The starting design is a 117-residue nanobody directed against restriction endonuclease subunit S from Companilactobacillus, shown here as a chain that may be one domain of the protein.

Target: MVPEIRFADFTGDWEQRKSGEIFSSTSKKGYPELPVLSVTQDHGVVKRENLNIDIKYDKTTLKNYKLVSNGDFIISLRSFQGGFELSRTRGIVSPAYTVFEFKNPREHNHEFWKNWFKTFKFIQSLKTITFGIRDGKSISFSEFKSLRNTFPADVKEQEQIGNLLEKIDSVINLQHEQLNKLESLKKYLLQKLFI

Starting design: DVQLVESGGGVVQPGGSLRLSCVASGYSISDFIMGWYRQAPGKEREKVAHIEGSDTTDYADSAKGRFTISRDESKNTVYLQMNSLRPEDTAAYYCRAFDEYTARQYWGQGTLVTVSS

Co-folded model of the target and the binder:
Amino acid sequence: MVPEIRFADFTGDWEQRKSGEIFSSTSKKGYPELPVLSVTQDHGVVKRENLNIDIKYDKTTLKNYKLVSNGDFIISLRSFQGGFELSRTRGIVSPAYTVFEFKNPREHNHEFWKNWFKTFKFIQSLKTITFGIRDGKSISFSEFKSLRNTFPADVKEQEQIGNLLEKIDSVINLQHEQLNKLESLKKYLLQKLFI
Amino acid sequence: DVQLVESGGGVVQPGGSLRLSCVASGYSISDFIMGWYRQAPGKEREKVAHIEGSDTTDYADSAKGRFTISRDESKNTVYLQMNSLRPEDTAAYYCRAFDEYTARQYWGQGTLVTVSS
């Protein structure tokens, strides 16, 4: 199978492999001084302190939290709604989260896989393994291991796809920021130009 | 939809105990940061305790040593055991479910606790 749109100079079928052949889970603990991270729908993996919620745990509690390294993925607690998120921040997460990494990081591109996990096809495949499970349960790594993924074998093709989508995301974010600034300006002018 | 129903409030003497319950429906409580908040008349609502799916807990200073948050996944219920109650603990107590993924929060209707001498 090949995509309908493709960068020049790439040929051949995309590979299909189970997640267990590509990824391994991690569960390193004992880093209570690192920032606690949250997995969010709109902003990916962020520091919990940036969510402006009043949640503080002592260092003895945080010793049991899992290390997240730059380039790790995290399965959120609401995972069949597309909650597979890439972290670009070193930190720690609750033991309830699943943290996973590439077995062979030189063969794969992080931004490609971040976007693969957002595709309709991947999200639909999550529903096949959660059949009969009540809403709100997180997908375990064991369940994730059985899912099939379709991707280009050539990491350069993954990189071009990942880079394109990263650039598009950057433009989208800038447009949102510009819209927010204009809305704030209008609100200010409505307050100051009228009685 | 997540629905939260609190119970267990009432009138109690200083030094007494109450156990509050929060029954959730719609989603598993393990998916949320569950918490108890309280609001005394004329005051802002304040945190009492939180618990998340790993059984990690956090307490406000006013609750430490006297209050215990816990949960029972089989009943989809969060509890607040309140011991050594004082008149200043008089408030409406609210259960909250916070979904970090969507940044949405859900509140129960509240249960009244009155500590009167």

Residues are numbered sequentially along each chain, not by an antibody scheme. All structures, and all verdicts on whether a change helps, harms or preserves binding, come from computation rather than measurement.

The nanobody sits mostly against target loops. In CDR3, Y101 lies among target V39, T40, Q41, S76, R78 and G83, while D99 and E100 form salt bridges with target R78 and R48, respectively. From CDR2, E52 also pairs with R48, and neighboring binder residues follow the target's I55 to T61 stretch. CDR1 reaches target I55, R78, D135 and G136, and framework K47 pairs with target D54.

## Variant 1: T56I

Binder T56, in CDR2, packs against target Y57 and T61. With isoleucine here, the design is predicted to bind far better, and it becomes the running best. The nanobody shifts: I56 rests on target Y65 and P95, binder H50 gains packing against target Y57, and binder K47 loses its salt bridge. A larger, nonpolar side chain probably suits these two rings, although the gain may also reflect the new pose.

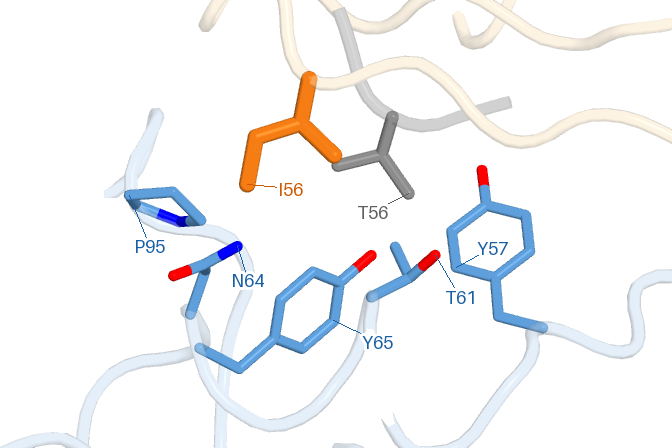
T56I near target Y57, T61, N64, Y65 and P95, with the old side chain gray, the new one orange and target residues blue. Each close-up shows one of several predicted models, with close polar atoms joined by dashes; the text counts only contacts that most of the models share.

## Variant 2: Y27R

In CDR1, Y27 lies against target R78. Substituting arginine gives a variant that ranks worse than the running best. R27 puts a positive charge beside that of R78, so repulsion is the likely cost, and a few packing contacts elsewhere also disappear.

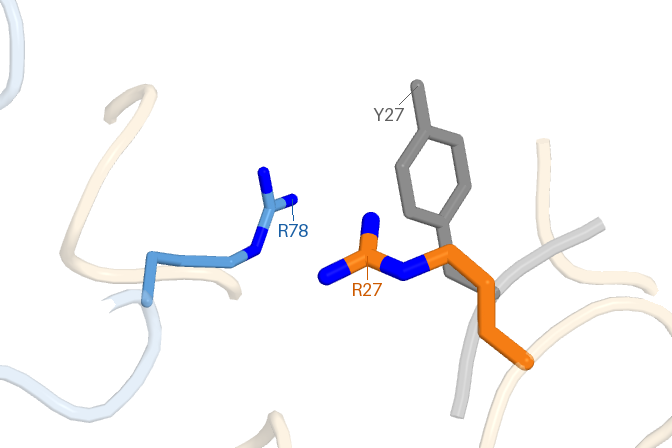
Y27R beside target R78.

## Variant 3: Y101W+Q105L

Both substitutions are in CDR3. Y101 packs on target T40, Q41, S76 and R78 and forms a backbone hydrogen bond with Q41, whereas Q105 has no lasting contact. The variant is superior by the score and becomes the running best, so T56I+Y101W+Q105L is carried forward.

W101 keeps the tyrosine's contacts, extends to target V39, Q81 and G83, and hydrogen bonds to Q81. L105 meets target I53. The broader ring plausibly fills its site more fully while leucine covers a hydrophobic neighbor, but their contributions cannot be separated.

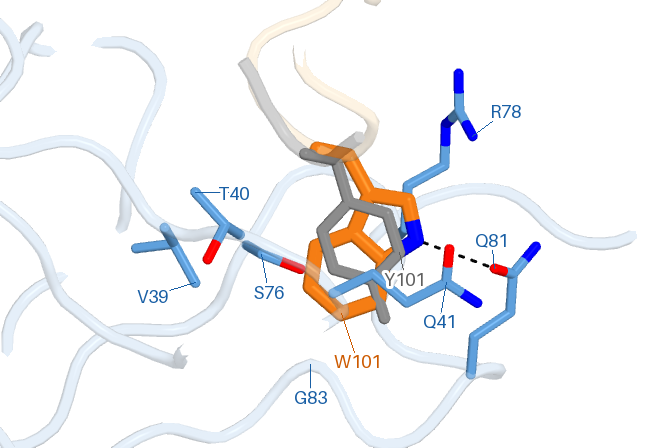
Y101W among target V39, T40, Q41, S76, R78, Q81 and G83.

## Variant 4: S54T+D58G

In CDR2, S54 touches target P95 and A96. Binder D58 packs on target Y57 and T61 and hydrogen bonds to T61 and the backbone of the target's own D58, despite their like charges. This variant is expected to be a much weaker binder. T54 retains only A96, and G58 makes no steady contact. The aspartate's lost interactions may outweigh any relief from repulsion, though the threonine could share the blame.

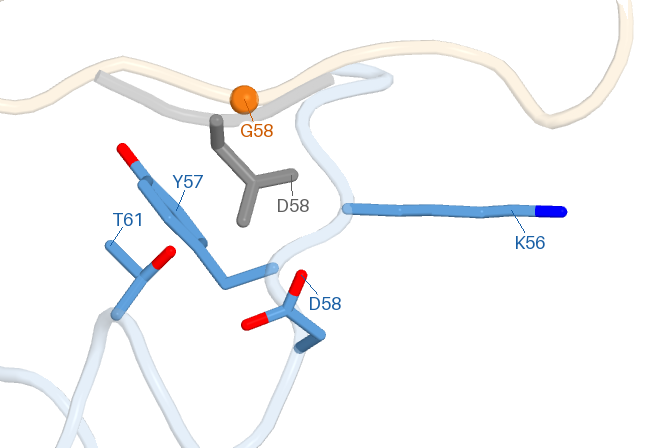
D58G beside target K56, Y57, D58 and T61.

## Variant 5: I56V+F98H

In the running best, I56 sits against target N64 and P95, and F98 of CDR3 covers target L51, I53 and I55. Together the substitutions are predicted to be strongly deleterious. The shorter V56 loses N64, and the more polar H98 loses L51. Both reduce hydrophobic bulk at the interface, so either or both could be responsible.

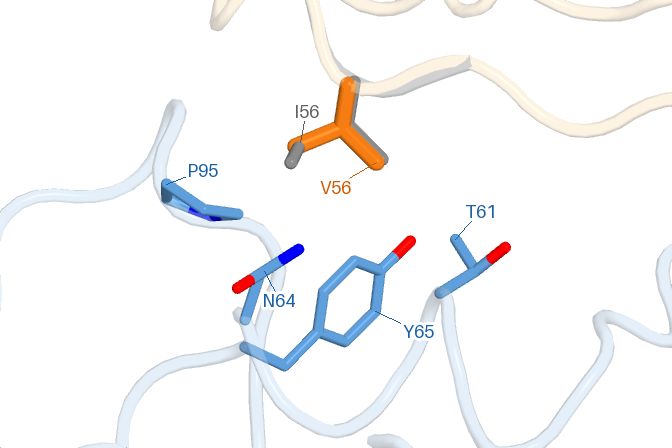
I56V near target T61, N64, Y65 and P95.

## Variant 6: D31I+T57Y

D31 of CDR1 only grazes target L77 and R78, and T57 of CDR2 is marginally in reach of target T61. The double substitution ranks worse. Yet I31 packs on target L77, R78 and G136, and the new tyrosine's backbone hydrogen bonds to T61. Binder D58 loses its packing on T61, but the contacts offer no clear explanation.

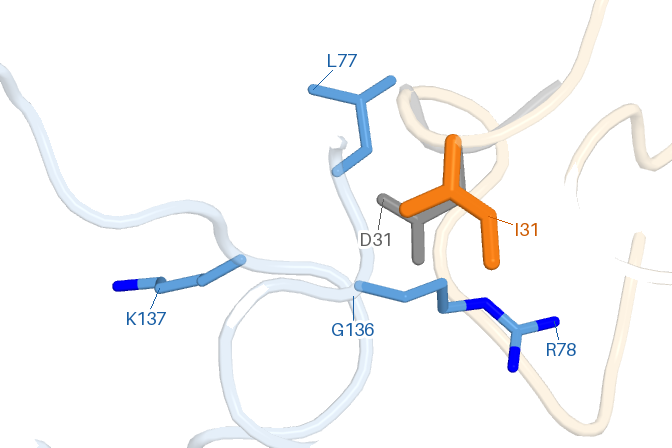
D31I near target L77, R78, G136 and K137.

## Variant 7: I33T

Binder I33, in CDR1, makes slight contact with target R48, I55 and Y57. Threonine at this position is predicted to bind worse. It brushes only Y57, and binder F98 loses target L51. The isoleucine may supply useful nonpolar filling even without close packing.

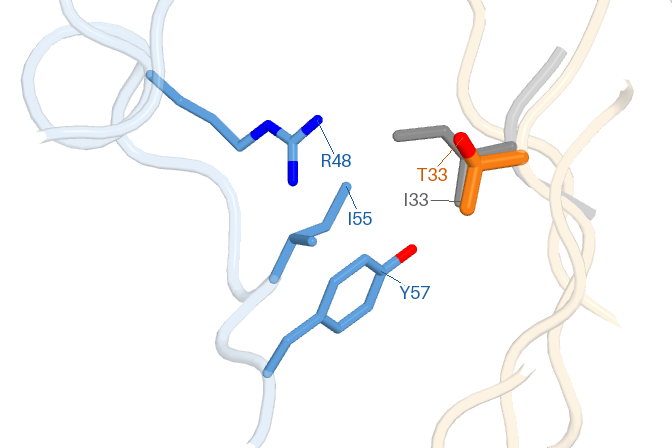
I33T near target R48, I55 and Y57.

## Variant 8: F32W+I33Y

Two adjacent CDR1 residues are enlarged: F32, which skims target R78, and I33, loosely placed by target R48, I55 and Y57. The result is inferior by the score. W32 still only skims R78. Y33 packs on R48 and I55 and hydrogen bonds to R48, but binder E52 loses its salt bridge to that arginine. The tyrosine may displace a more valuable partner, although its effect is not isolated.

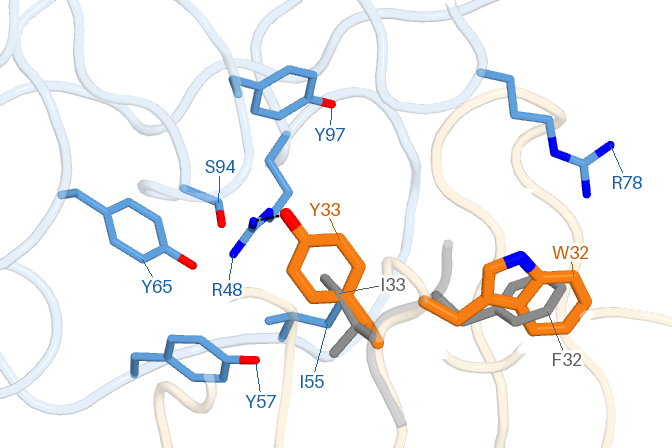
F32W+I33Y with target R48, I55, Y57, Y65, R78, S94 and Y97.

## Variant 9: I56F

Phenylalanine replaces the CDR2 isoleucine that contacts target N64 and P95. The variant ranks far worse. F56 packs on target P95 and A96, while binder S54 loses both of them. The ring seems to crowd out its neighbor, suggesting that shape matters here as well as hydrophobicity.

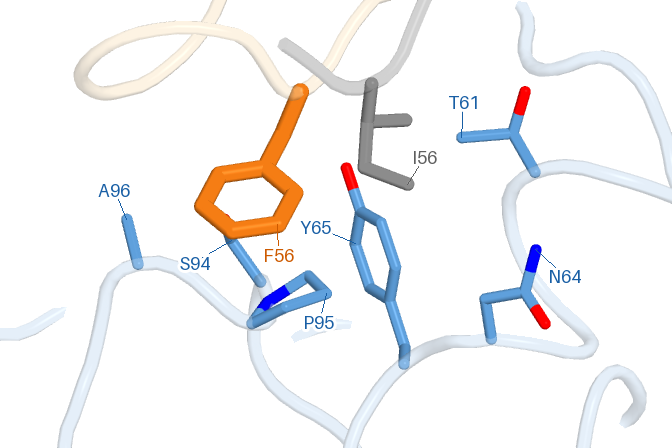
I56F among target T61, N64, Y65, S94, P95 and A96.

## Variant 10: A103F

A103 in CDR3 lies just within reach of target L51. Phenylalanine here is predicted to be highly deleterious. It packs on target T40 and L51, and no contact is lost elsewhere, so the contacts do not account for the result. A bulky ring might strain the loop.

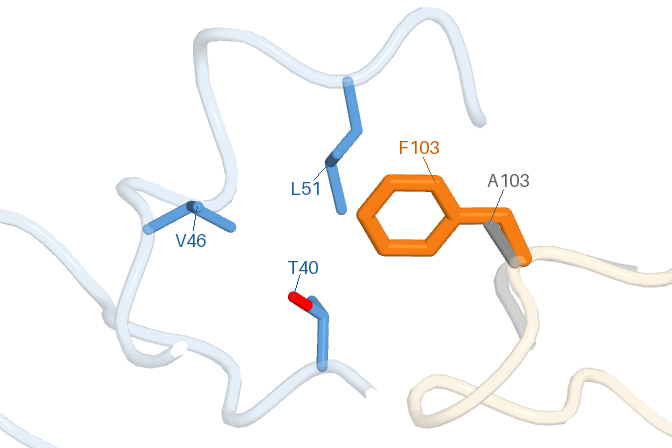
A103F near target T40, V46 and L51.

## Variant 11: E100R

E100 of CDR3 forms a salt bridge with target R48, packs on target S38, and hydrogen bonds to S38 and target Y97. With its charge reversed, the design is predicted to bind far worse. R100 finds a hydrogen bond to target S94 but gives up the glutamate's network and sits close to R48. Turning attraction into repulsion is the probable cause.

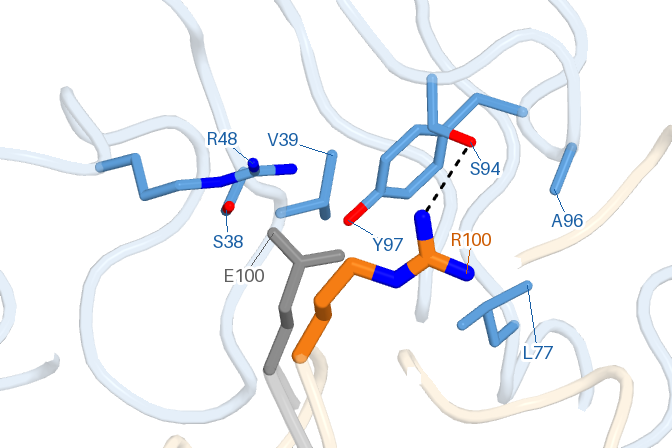
E100R among target S38, V39, R48, L77, S94, A96 and Y97.

## Variant 12: Y59V

Y59, at the end of CDR2, has only glancing contact with target D58. The valine variant is expected to be a weaker binder. V59 has no steady target contact, and neighboring binder D58 loses its hydrogen bond to the target backbone and its packing on target T61. The effect may be indirect, with the β-branched valine unsettling this segment.

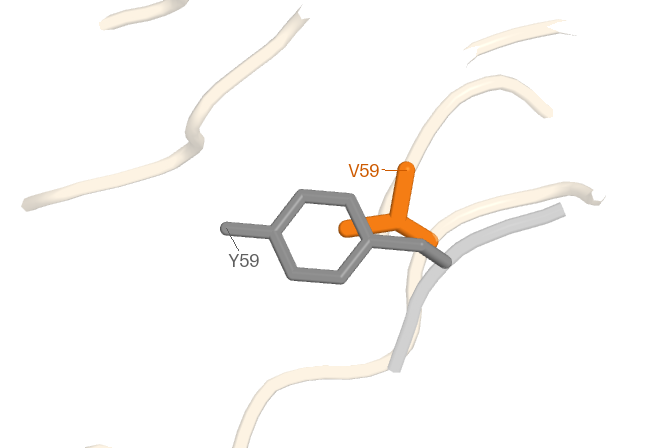
Y59V, with no target residue close enough to be drawn.

## Variant 13: S54A+L105Q

S54 rests on target P95 and A96, and L105, which reverts here to the starting glutamine, packs against target I53. The pair ranks worse. A54 keeps only P95, and Q105 scarcely reaches I53. Thinner packing at both sites could explain the decline, which does not establish the leucine's value on its own.

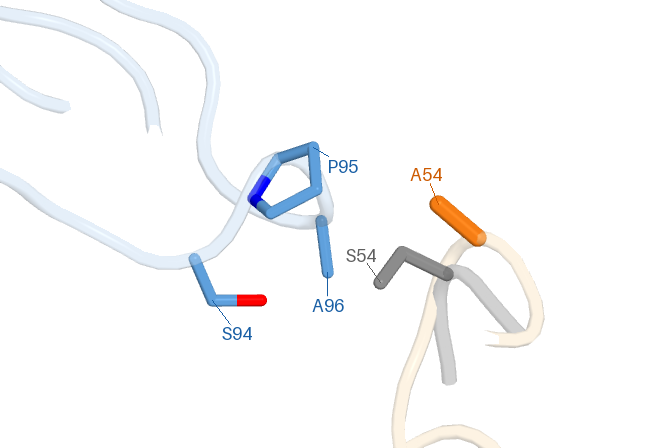
S54A near target S94, P95 and A96.

## Variant 14: Y27I

In the running best, binder Y27 now only brushes target R78. Isoleucine is predicted to be neutral, and the tyrosine is retained. I27 has no steady target contact, which suggests that the ring contributes little and that the earlier arginine suffered mainly from its charge.

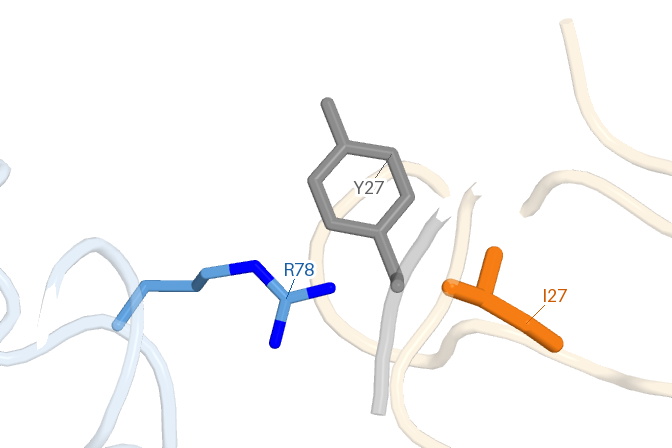
Y27I near target R78.

## Variant 15: E52I+D99N

E52 of CDR2 pairs with target R48, hydrogen bonds to target Y65 and S94, and packs on Y65. D99 of CDR3 pairs with target R78. Replacing both gives a design that is far inferior by the score. I52 merely packs on S94, N99 has no lasting contact, and binder H50 loses its hold on target Y57. Removing two salt bridges is the likely reason, though their individual worth is unresolved.

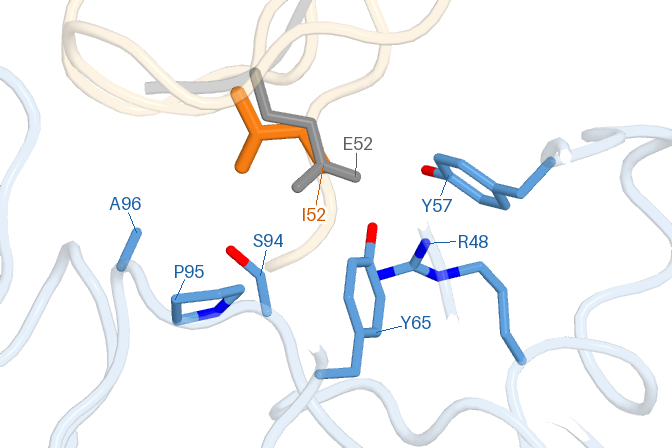
E52I among target R48, Y57, Y65, S94, P95 and A96.

## Variant 16: Y27F

This substitution removes the hydroxyl from binder Y27, at the fringe of target R78. The variant ranks about level with the running best, which is unchanged. F27 makes no steady contact, so the hydroxyl appears dispensable.

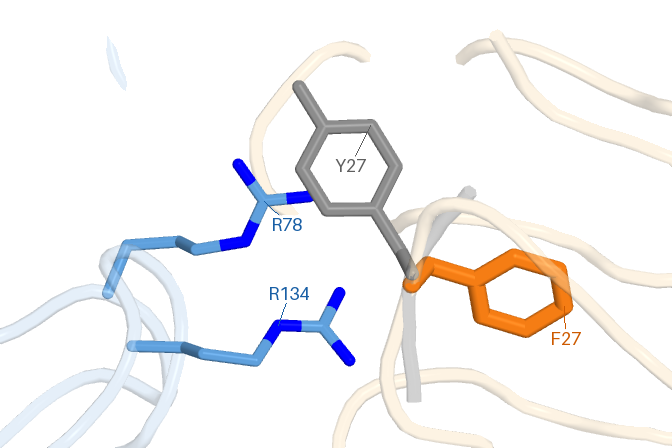
Y27F near target R78 and R134.

## Variant 17: Y59N

Asparagine replaces binder Y59, which lies at the edge of target D58. The design is predicted to bind about as well as before, and the substitution is not adopted. Like valine, N59 has no steady target contact, but this time binder D58 keeps its interactions. The earlier decline therefore probably reflects something about valine more than the missing ring.

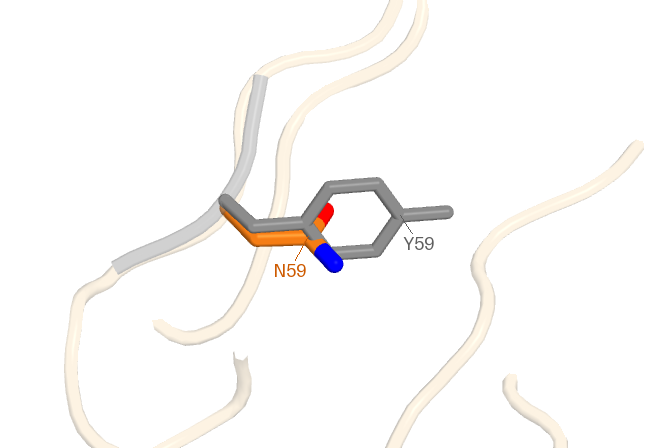
Y59N, which has no target residue near enough to show.

## Variant 18: I33R+W101E

I33 lightly touches target R48, I55 and Y57, while W101 spreads across the site lined by target V39 to Q41, S76, R78, Q81 and G83. The variant is expected to be a far weaker binder. R33 presses a like charge against R48. E101 keeps the backbone bond to Q41 and gains a salt bridge with R78 and hydrogen bonds to S76 and the R78 backbone, but loses most of the ring's packing. These gains apparently cannot offset the repulsion, the lost packing, or both.

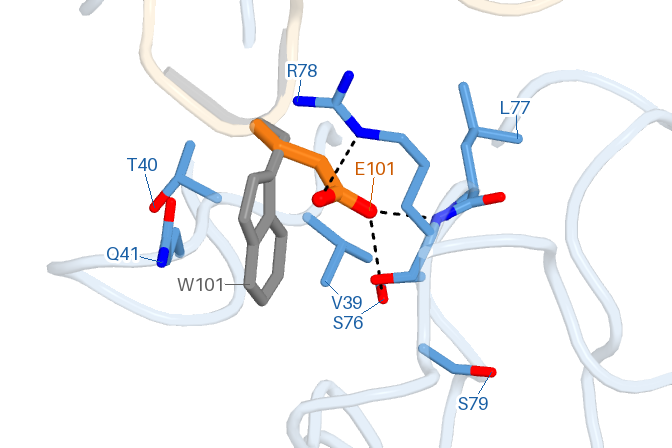
W101E among target V39, T40, Q41, S76, L77, R78 and S79.

## The resulting design

The best design overall is variant 3, which carries T56I+Y101W+Q105L. It ranks far better than the start, and its interface is predicted with confidence.

Final design: DVQLVESGGGVVQPGGSLRLSCVASGYSISDFIMGWYRQAPGKEREKVAHIEGSDITDYADSAKGRFTISRDESKNTVYLQMNSLRPEDTAAYYCRAFDEWTARLYWGQGTLVTVSS

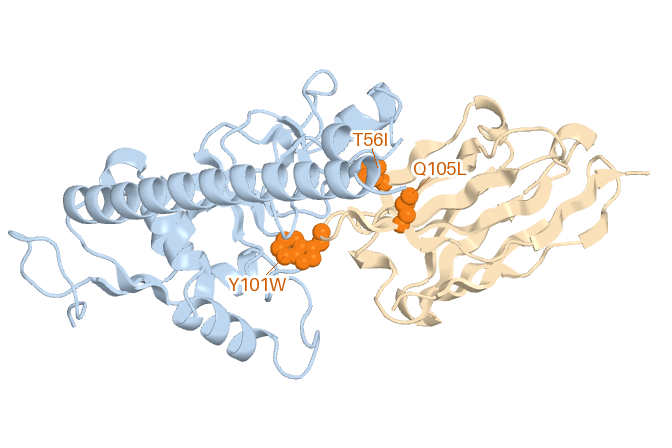
The whole final complex, with the target pale blue, the binder pale orange and side chains that differ from the start as orange spheres.

## What the target wants

The predictions favor an interface carried by CDR2 and CDR3, with well-fitted nonpolar side chains. The clearest case is isoleucine at binder position 56, against target N64 and P95, where threonine and phenylalanine both rank far worse. Tryptophan at 101, in the site around target Q41 and R78, and leucine at 105, on target I53, are favored as a pair. F98 over target L51, I53 and I55 appears worth keeping, as do I33 and a small residue at 103.

They also favor acidic partners for the target's arginines: E100 and E52 for R48, and D99 for R78. Binder D58 and S54 add contacts along CDR2. Of these five, only E100 is tested alone.

Binder position 27 tolerates isoleucine or phenylalanine, and 59 tolerates asparagine but not valine. The changes to avoid are positive charges near target R48 or R78, phenylalanine at binder position 56 or 103, and probably extra bulk that displaces an existing salt bridge, even when it adds contacts of its own.